# A nanobody against an XRE-family transcriptional regulator

The binder covers a patch of helix and adjoining loops on a Burkholderiaceae transcriptional regulator with an XRE-family helix-turn-helix domain. The patch mixes hydrophobic and charged side chains. All structures and outcomes here are computed predictions, not assay measurements.

Target: MELAEVFGAVLREHRIRAELTQEQFAFEADIRRNYVSMLELGQHQPTLTMLFSLAAALKCSPSDLIAEVEQKLKNSRRSLRKAPKPAKKRVKASPRKSGREATDSSPRRARG

Starting nanobody: QVQLQESGGGLVQAGGSLRLSCAASGRPLSDYVVAWFRQTPGKEREFVAAIRWATGSTLYADSVKGRLTISRGNAKNTVSLQMNVLKPDDTAVYYCAAGRNLRDPDGLYWGQGTQVTVSS

Predicted complex (target, then binder):
Amino acid sequence: MELAEVFGAVLREHRIRAELTQEQFAFEADIRRNYVSMLELGQHQPTLTMLFSLAAALKCSPSDLIAEVEQKLKNSRRSLRKAPKPAKKRVKASPRKSGREATDSSPRRARG
Amino acid sequence: QVQLQESGGGLVQAGGSLRLSCAASGRPLSDYVVAWFRQTPGKEREFVAAIRWATGSTLYADSVKGRLTISRGNAKNTVSLQMNVLKPDDTAVYYCAAGRNLRDPDGLYWGQGTQVTVSS
């Protein structure tokens, strides 16, 4: 998923959670309604100034929005790595690359 | 501290027009959103229209789109609500409110209200 599409999805989720229409959100962020639509569809990316205005209208911090974007991109990349491959020799190449350290080879409980 | 005073209410026949005014004192409206709400007895206050002073951008409730117009007034530190093609359902006490964010009702300053009565 492209960055603009991920940002748009995060923005839309926050707007709906705040129980705002696109028109109400646009008013609070002081932008046009159709621009909210374009952002949510991933057709545009906000400037830094606009990111702060959007976050203020949602009563959250810009860093909250960006953290969610970063997490969704990370999950998307993990899903692509797990996509089926042509039959092959590959077997155990599906580790989760969150915070694992090479020296941290201690046994870890299976995760269901 | 912002103080708000509404004026311009009254009795009008259906199909008629009124212009409400909201005068602010204490602070300039330059950083504020100013909104009109209305209330009938036994019901909760209903959003009508809002204007962002600095930019002039507006928001309207669906029930009033095309009939009511909010604008910055001619007098200093005032907001107007032009009300056209009035219906009996528009009968209510109209309140002016001002604040930095409409989504924070505890942060809004309120006027005392002005009665609008639309006779059929």

Numbering runs sequentially along each chain, without an antibody numbering scheme. Every replacement is in the binder, and each mutant is built from and compared with the baseline, the best design so far.

## CDR2 and the target helix

Problem: Thr58 grazes target Phe27, and Leu59 rests against target Glu23, Gln24 and Phe27. Is predicted binding better after changing threonine 58 to glycine and leucine 59 to isoleucine?

Solution: No, it is worse, and the baseline stays. The mutant cannot be placed reliably. Glycine may loosen the backbone, or isoleucine's earlier branch may fit the helix poorly.

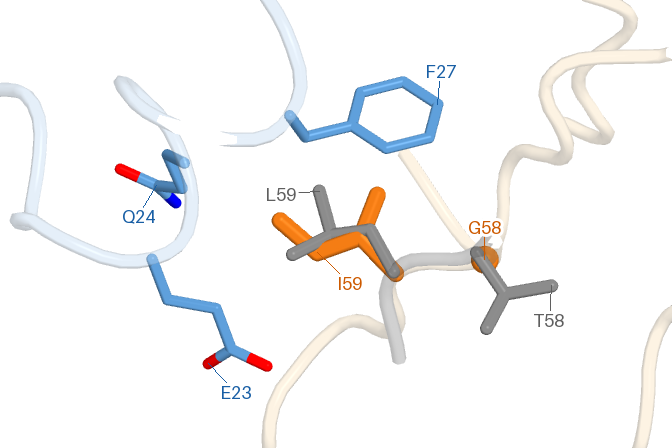
Leucine 59 to isoleucine and threonine 58 to glycine near target Glu23, Gln24 and Phe27, with old side chains gray, new ones orange and target residues blue. Dashes in these pictures mark polar contacts in a single prediction; a bond that most other predictions lack is treated as absent in the text.

## CDR3 near target Glu28 and Lys59

Problem: Asn101 brushes target Glu28, Ala56 and Lys59. Arg103 lies against target Leu20, Glu28 and Lys59, hydrogen-bonding to Lys59 and the Ala57 backbone. Do asparagine 101 to serine and arginine 103 to leucine give the target a stronger predicted partner?

Solution: Yes, a stronger one, which becomes the baseline. The pose shifts, and both Ser101 and the Leu102 backbone hydrogen-bond to target Glu28. Leu103 keeps the Leu20 and Glu28 packing and the backbone bond to Lys59. Removing a positive charge beside that lysine may also help.

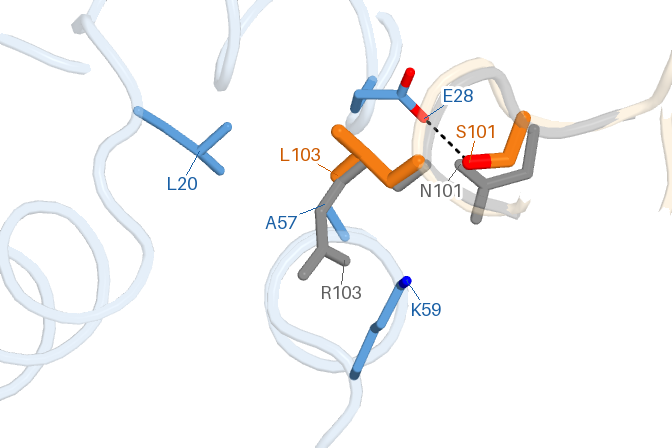
Arginine 103 to leucine and asparagine 101 to serine near target Leu20, Glu28, Ala57 and Lys59, with the old binder laid onto the new pose.

## Around target Phe27, Glu28 and Asp30

Problem: Ala50 sits against target Phe27, while Thr55 skims target Asp30. What happens to predicted binding with alanine 50 to isoleucine and threonine 55 to leucine?

Solution: It probably deteriorates sharply, so neither is kept. No dependable complex emerges. Isoleucine may crowd the ring, and leucine offers aspartate no polar partner.

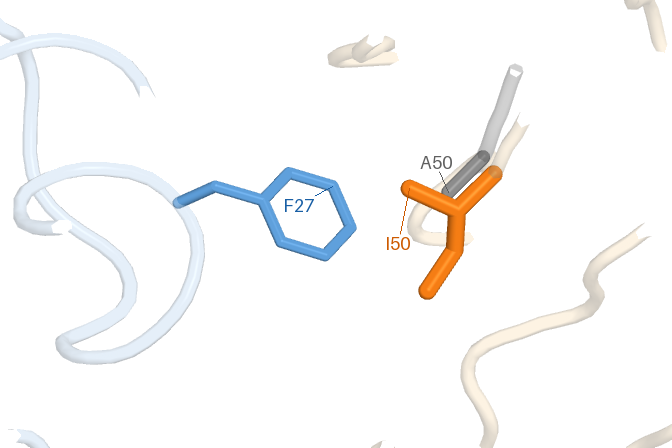
Alanine 50 to isoleucine beside target Phe27.

Problem: Leu59 covers target Glu23, Gln24 and Phe27. Leu102 also meets Phe27, and its backbone bonds to target Glu28. What is the expected binding outcome of leucine 59 to valine and leucine 102 to aspartate?

Solution: Probably much diminished binding, with no trustworthy pose, and the baseline stands. Valine has less reach, while aspartate would put negative charge near the ring and Glu28.

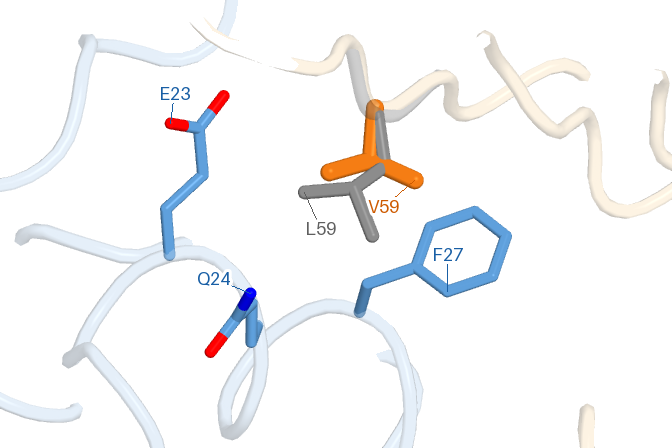
Leucine 59 to valine near target Glu23, Gln24 and Phe27, laid onto the earlier pose.

Problem: Ile51 grazes target Phe27, and Leu59 lies along the helix. Arg52 packs against target Phe27 and Asp30, bonding to the former's backbone and salt-bridging the latter. Are isoleucine 51 to leucine, arginine 52 to phenylalanine and leucine 59 to valine expected to increase affinity?

Solution: No, a large decrease is expected, and all are dropped. The binder's placement becomes uncertain. Phenylalanine cannot supply arginine's polar bonds, though the other replacements may share the blame.

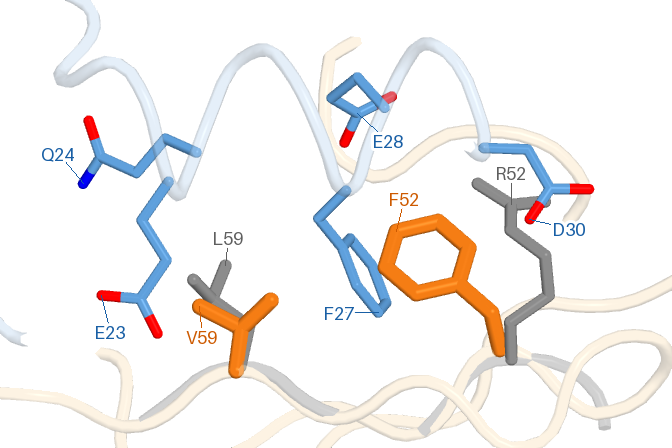
Leucine 59 to valine and arginine 52 to phenylalanine near target Glu23, Gln24, Phe27, Glu28 and Asp30, laid onto the earlier pose.

Problem: Ala50 touches target Phe27, and Ser101 hydrogen-bonds to target Glu28. Is predicted binding better after alanine 50 to arginine and serine 101 to isoleucine?

Solution: No, it is far worse, and the baseline holds. No reliable pose is found. Arginine may be too bulky here, and isoleucine lacks serine's hydroxyl.

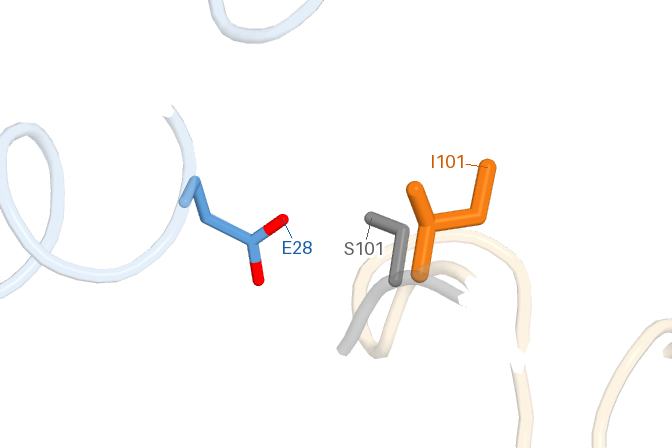
Serine 101 to isoleucine beside target Glu28, laid onto the earlier pose.

Problem: Thr55 only skims target Asp30, as Ser57 does target Phe27 and Asp30. Do threonine 55 to serine and serine 57 to isoleucine make a stronger predicted partner?

Solution: Yes, and both enter the baseline. Ser55 hydrogen-bonds to target Asp30, while Ile57 settles against target Phe27, Asp30 and Ile31. The pose shifts, and Arg52 moves its salt bridge from Asp30 to target Glu28. The new bond and broader hydrophobic cover plausibly both contribute.

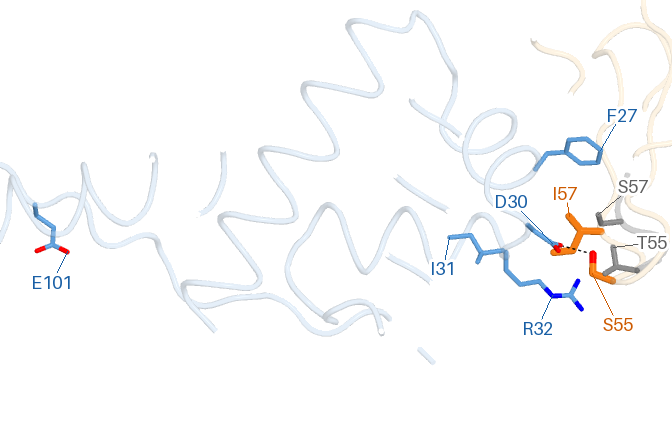
Serine 57 to isoleucine and threonine 55 to serine near target Phe27, Asp30, Ile31 and Arg32.

Problem: Ser55 bonds to target Asp30, while Leu102 contacts target Phe27 and Glu28. What happens to predicted binding with serine 55 to aspartate and leucine 102 to isoleucine?

Solution: It probably deteriorates greatly, and neither carries forward. The model finds no convincing arrangement. Two neighboring aspartates would repel, and isoleucine may fit the ring less well.

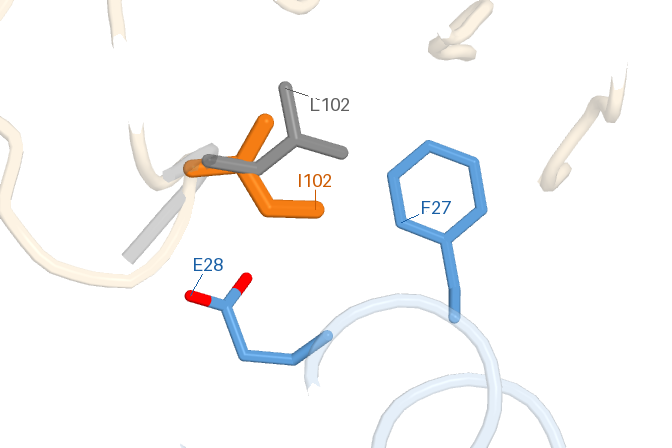
Leucine 102 to isoleucine beside target Phe27 and Glu28.

Problem: Ala50 and Leu59 both meet target Phe27, with Leu59 also reaching target Glu23 and Gln24. What binding outcome is expected from alanine 50 to threonine and leucine 59 to threonine?

Solution: Probably greatly diminished binding, so the baseline remains. The pose is unresolved. Two polar, branched side chains likely make a poor surround for the ring.

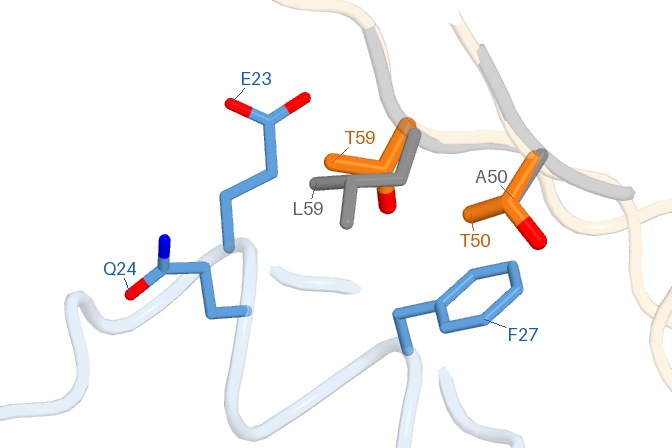
Leucine 59 to threonine and alanine 50 to threonine near target Glu23, Gln24 and Phe27, laid onto the earlier pose.

Problem: Arg52 packs against target Phe27 and Asp30, bonds to the target backbone at Phe27 and Glu28, and salt-bridges Glu28. Ser101 also bonds to Glu28. Are arginine 52 to methionine and serine 101 to tyrosine expected to increase affinity?

Solution: No, a steep decrease is expected, and both are discarded. Met52 keeps only the packing, and Tyr101 merely brushes target Glu28 and Ala56. A new Leu103 backbone bond to Glu28 apparently cannot offset the lost polar contacts.

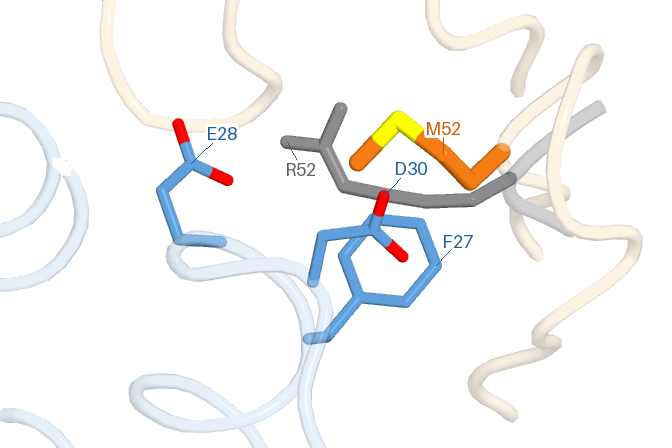
Arginine 52 to methionine near target Phe27, Glu28 and Asp30.

## CDR1 and residues behind the contact surface

Problem: Val33 rests on target Phe27, while Val34 and Trp53 make no lasting target contact. Is predicted binding better after valine 33 to isoleucine, valine 34 to isoleucine and tryptophan 53 to leucine?

Solution: Better, yes, and all three join the baseline. Ile33 still meets Phe27, the other two stay out of contact, and Arg52 loses its salt bridge to target Glu28. The contacts do not explain the gain, though isoleucine might fit the ring more snugly.

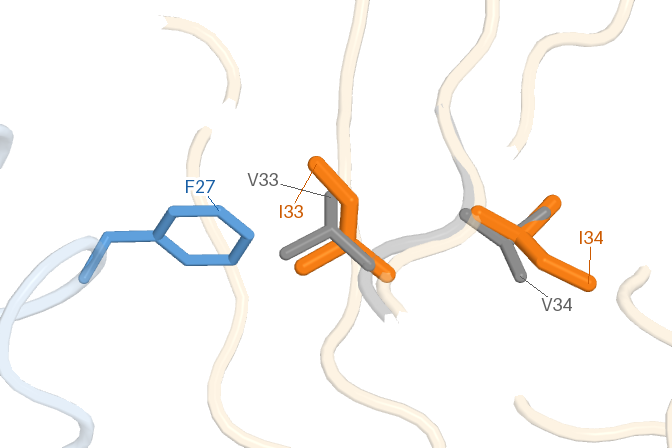
Valine 33 to isoleucine and valine 34 to isoleucine near target Phe27, with the old binder laid onto the new pose.

Problem: Neither Arg100 nor Pro105 touches the target consistently. Do arginine 100 to leucine and proline 105 to leucine make a stronger predicted partner?

Solution: No, a much weaker one without a credible pose, so the baseline stays. Direct contacts offer no explanation, but proline may help hold CDR3 in shape.

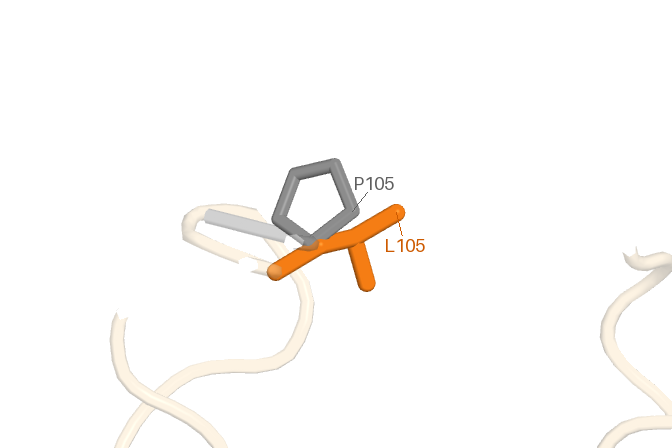
Proline 105 to leucine, with no target residue close enough to draw.

## The rim of the Phe27 patch

Problem: Ile57 covers target Phe27, Asp30 and Ile31, and Ser101 bonds to target Glu28. What happens to predicted binding with isoleucine 57 to serine and serine 101 to asparagine?

Solution: It probably deteriorates considerably, and neither reversion is kept. Ser57 just grazes Phe27 and Asp30, while Asn101 brushes target Glu28, Ala56, Ala57 and Lys59. Losing both packing and a hydrogen bond likely explains the drop.

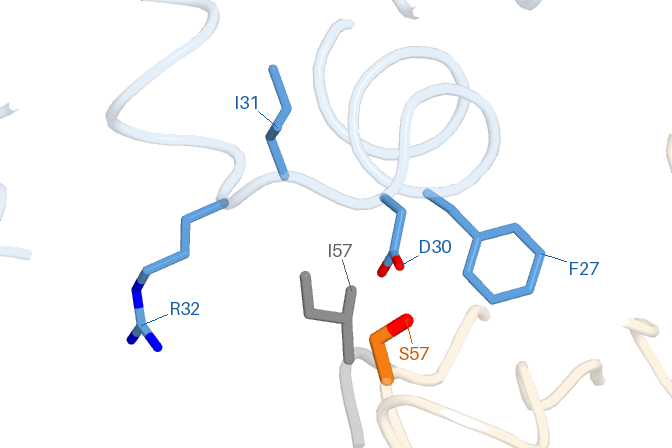
Isoleucine 57 to serine near target Phe27, Asp30, Ile31 and Arg32.

Problem: Ser101 and the Leu102 backbone bond to target Glu28, and Leu102 leans on target Phe27. What binding outcome is expected from serine 101 to asparagine and leucine 102 to glutamate?

Solution: Probably severely diminished binding, leaving the baseline in place. No pose is well supported. Glutamate would trade hydrophobic cover for a charge that Glu28 may repel.

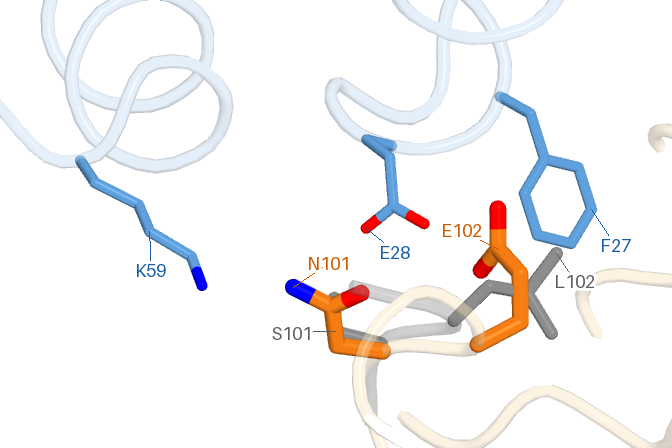
Leucine 102 to glutamate and serine 101 to asparagine near target Phe27, Glu28 and Lys59, laid onto the earlier pose.

Problem: Ile57 spans target Phe27, Asp30 and Ile31, while Arg100 has no regular target contact. Are isoleucine 57 to serine and arginine 100 to leucine expected to increase affinity?

Solution: No, a decrease is expected, and both are dropped. Ser57 hydrogen-bonds to Asp30, but this may be worth less than isoleucine's packing. Leu100 stays out of contact, and the pose survives, hinting that replacing Pro105 contributed to the earlier loss of pose.

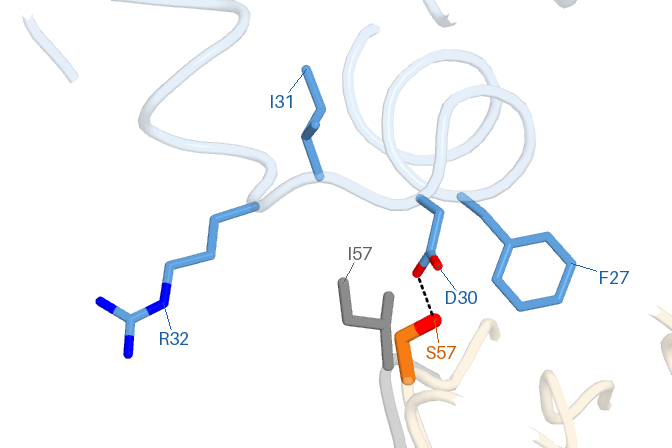
Isoleucine 57 to serine beside target Phe27, Asp30, Ile31 and Arg32.

Problem: Ile33 meets target Phe27, and Ser101 bonds to target Glu28. Is predicted binding better after isoleucine 33 to valine and serine 101 to arginine?

Solution: No, it is far worse, and the baseline holds. Val33 still touches Phe27, but Arg101 bonds to the target Ala56 backbone instead of Glu28. The pose shifts, giving Glu28 an Arg52 salt bridge and a Leu103 backbone bond. These gains leave the drop hard to explain, though arginine's bulk may disturb the fit.

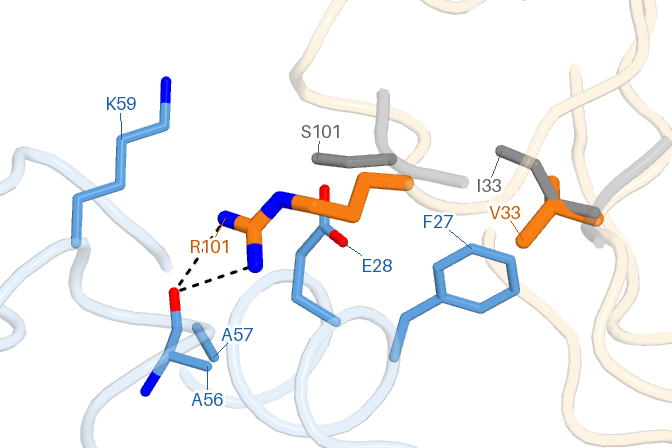
Serine 101 to arginine and isoleucine 33 to valine near target Phe27, Glu28, Ala56 and Lys59.

Problem: Ile33, Ser55 and Ser101 contact target Phe27, Asp30 and Glu28, respectively. Do isoleucine 33 to histidine, serine 55 to lysine and serine 101 to asparagine make a stronger predicted partner?

Solution: No, a far weaker one, and none is kept. The mutant has no dependable placement. Histidine brings polarity to the ring, and both serine hydroxyls are gone, so the cause cannot be singled out.

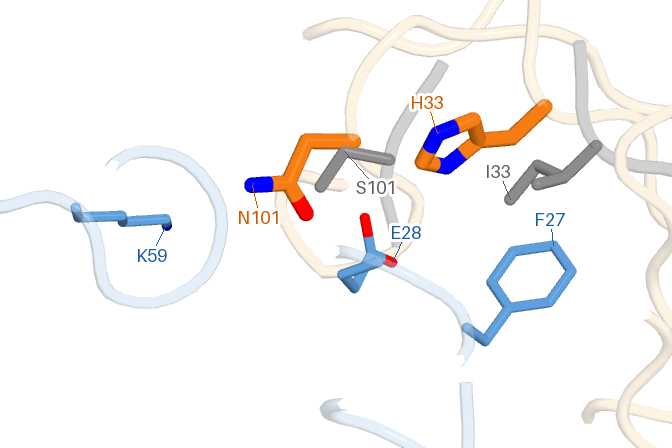
Isoleucine 33 to histidine and serine 101 to asparagine near target Phe27, Glu28 and Lys59.

Problem: Ile57 lies against target Phe27, Asp30 and Ile31, whereas Arg100 and Leu108 lack steady target contacts. What happens to predicted binding with isoleucine 57 to serine, arginine 100 to leucine and leucine 108 to tryptophan?

Solution: It probably deteriorates, and the baseline stands. Ser57 touches Phe27 and bonds to Asp30 but leaves Ile31, while Leu100 and Trp108 make no lasting contact. In the shifted pose, Ser101 gains a bond to target Lys59 and Leu103 loses one. Reduced hydrophobic cover is again a plausible cause.

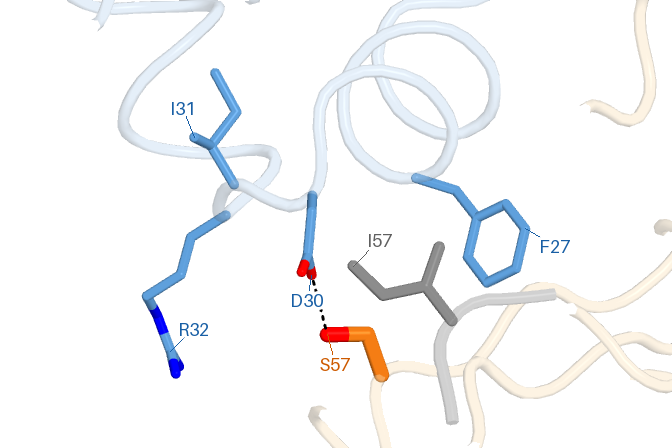
Isoleucine 57 to serine next to target Phe27, Asp30, Ile31 and Arg32.

## The whole interface

The best design is the mutant that introduced Ile33, Ile34 and Leu53, and it also carries Ser55, Ile57, Ser101 and Leu103. Its interface is confidently modelled, and its predicted binding is far better than the start's.

Final nanobody: QVQLQESGGGLVQAGGSLRLSCAASGRPLSDYIIAWFRQTPGKEREFVAAIRLASGITLYADSVKGRLTISRGNAKNTVSLQMNVLKPDDTAVYYCAAGRSLLDPDGLYWGQGTQVTVSS

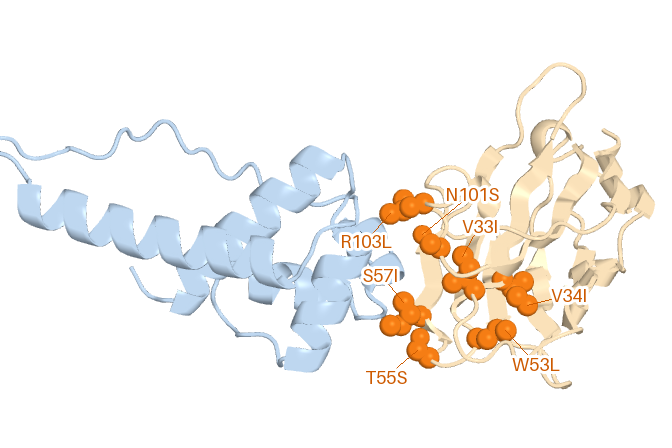
The final complex, with the target pale blue, the binder pale orange and side chains that differ from the start as orange spheres.

The predictions favor enclosing target Phe27 with a small Ala50 and hydrophobic Ile33, Ile57, Leu59 and Leu102. Polar partners surround this core: Arg52 bonds to the target backbone, Ser55 to target Asp30, Ser101 to target Glu28, and framework Lys65 salt-bridges target Glu23. Beside target Leu20 and Lys59, the favored design carries a neutral leucine at binder position 103.

Every mutant changes several residues, so individual preferences remain inferences. On the binder, the predictions argue against enlarging Ala50, replacing Leu59 or Arg52, shrinking Ile57, exchanging Ser101 for anything larger, disturbing Pro105, or placing acidic side chains at 55 or 102 beside the target's own.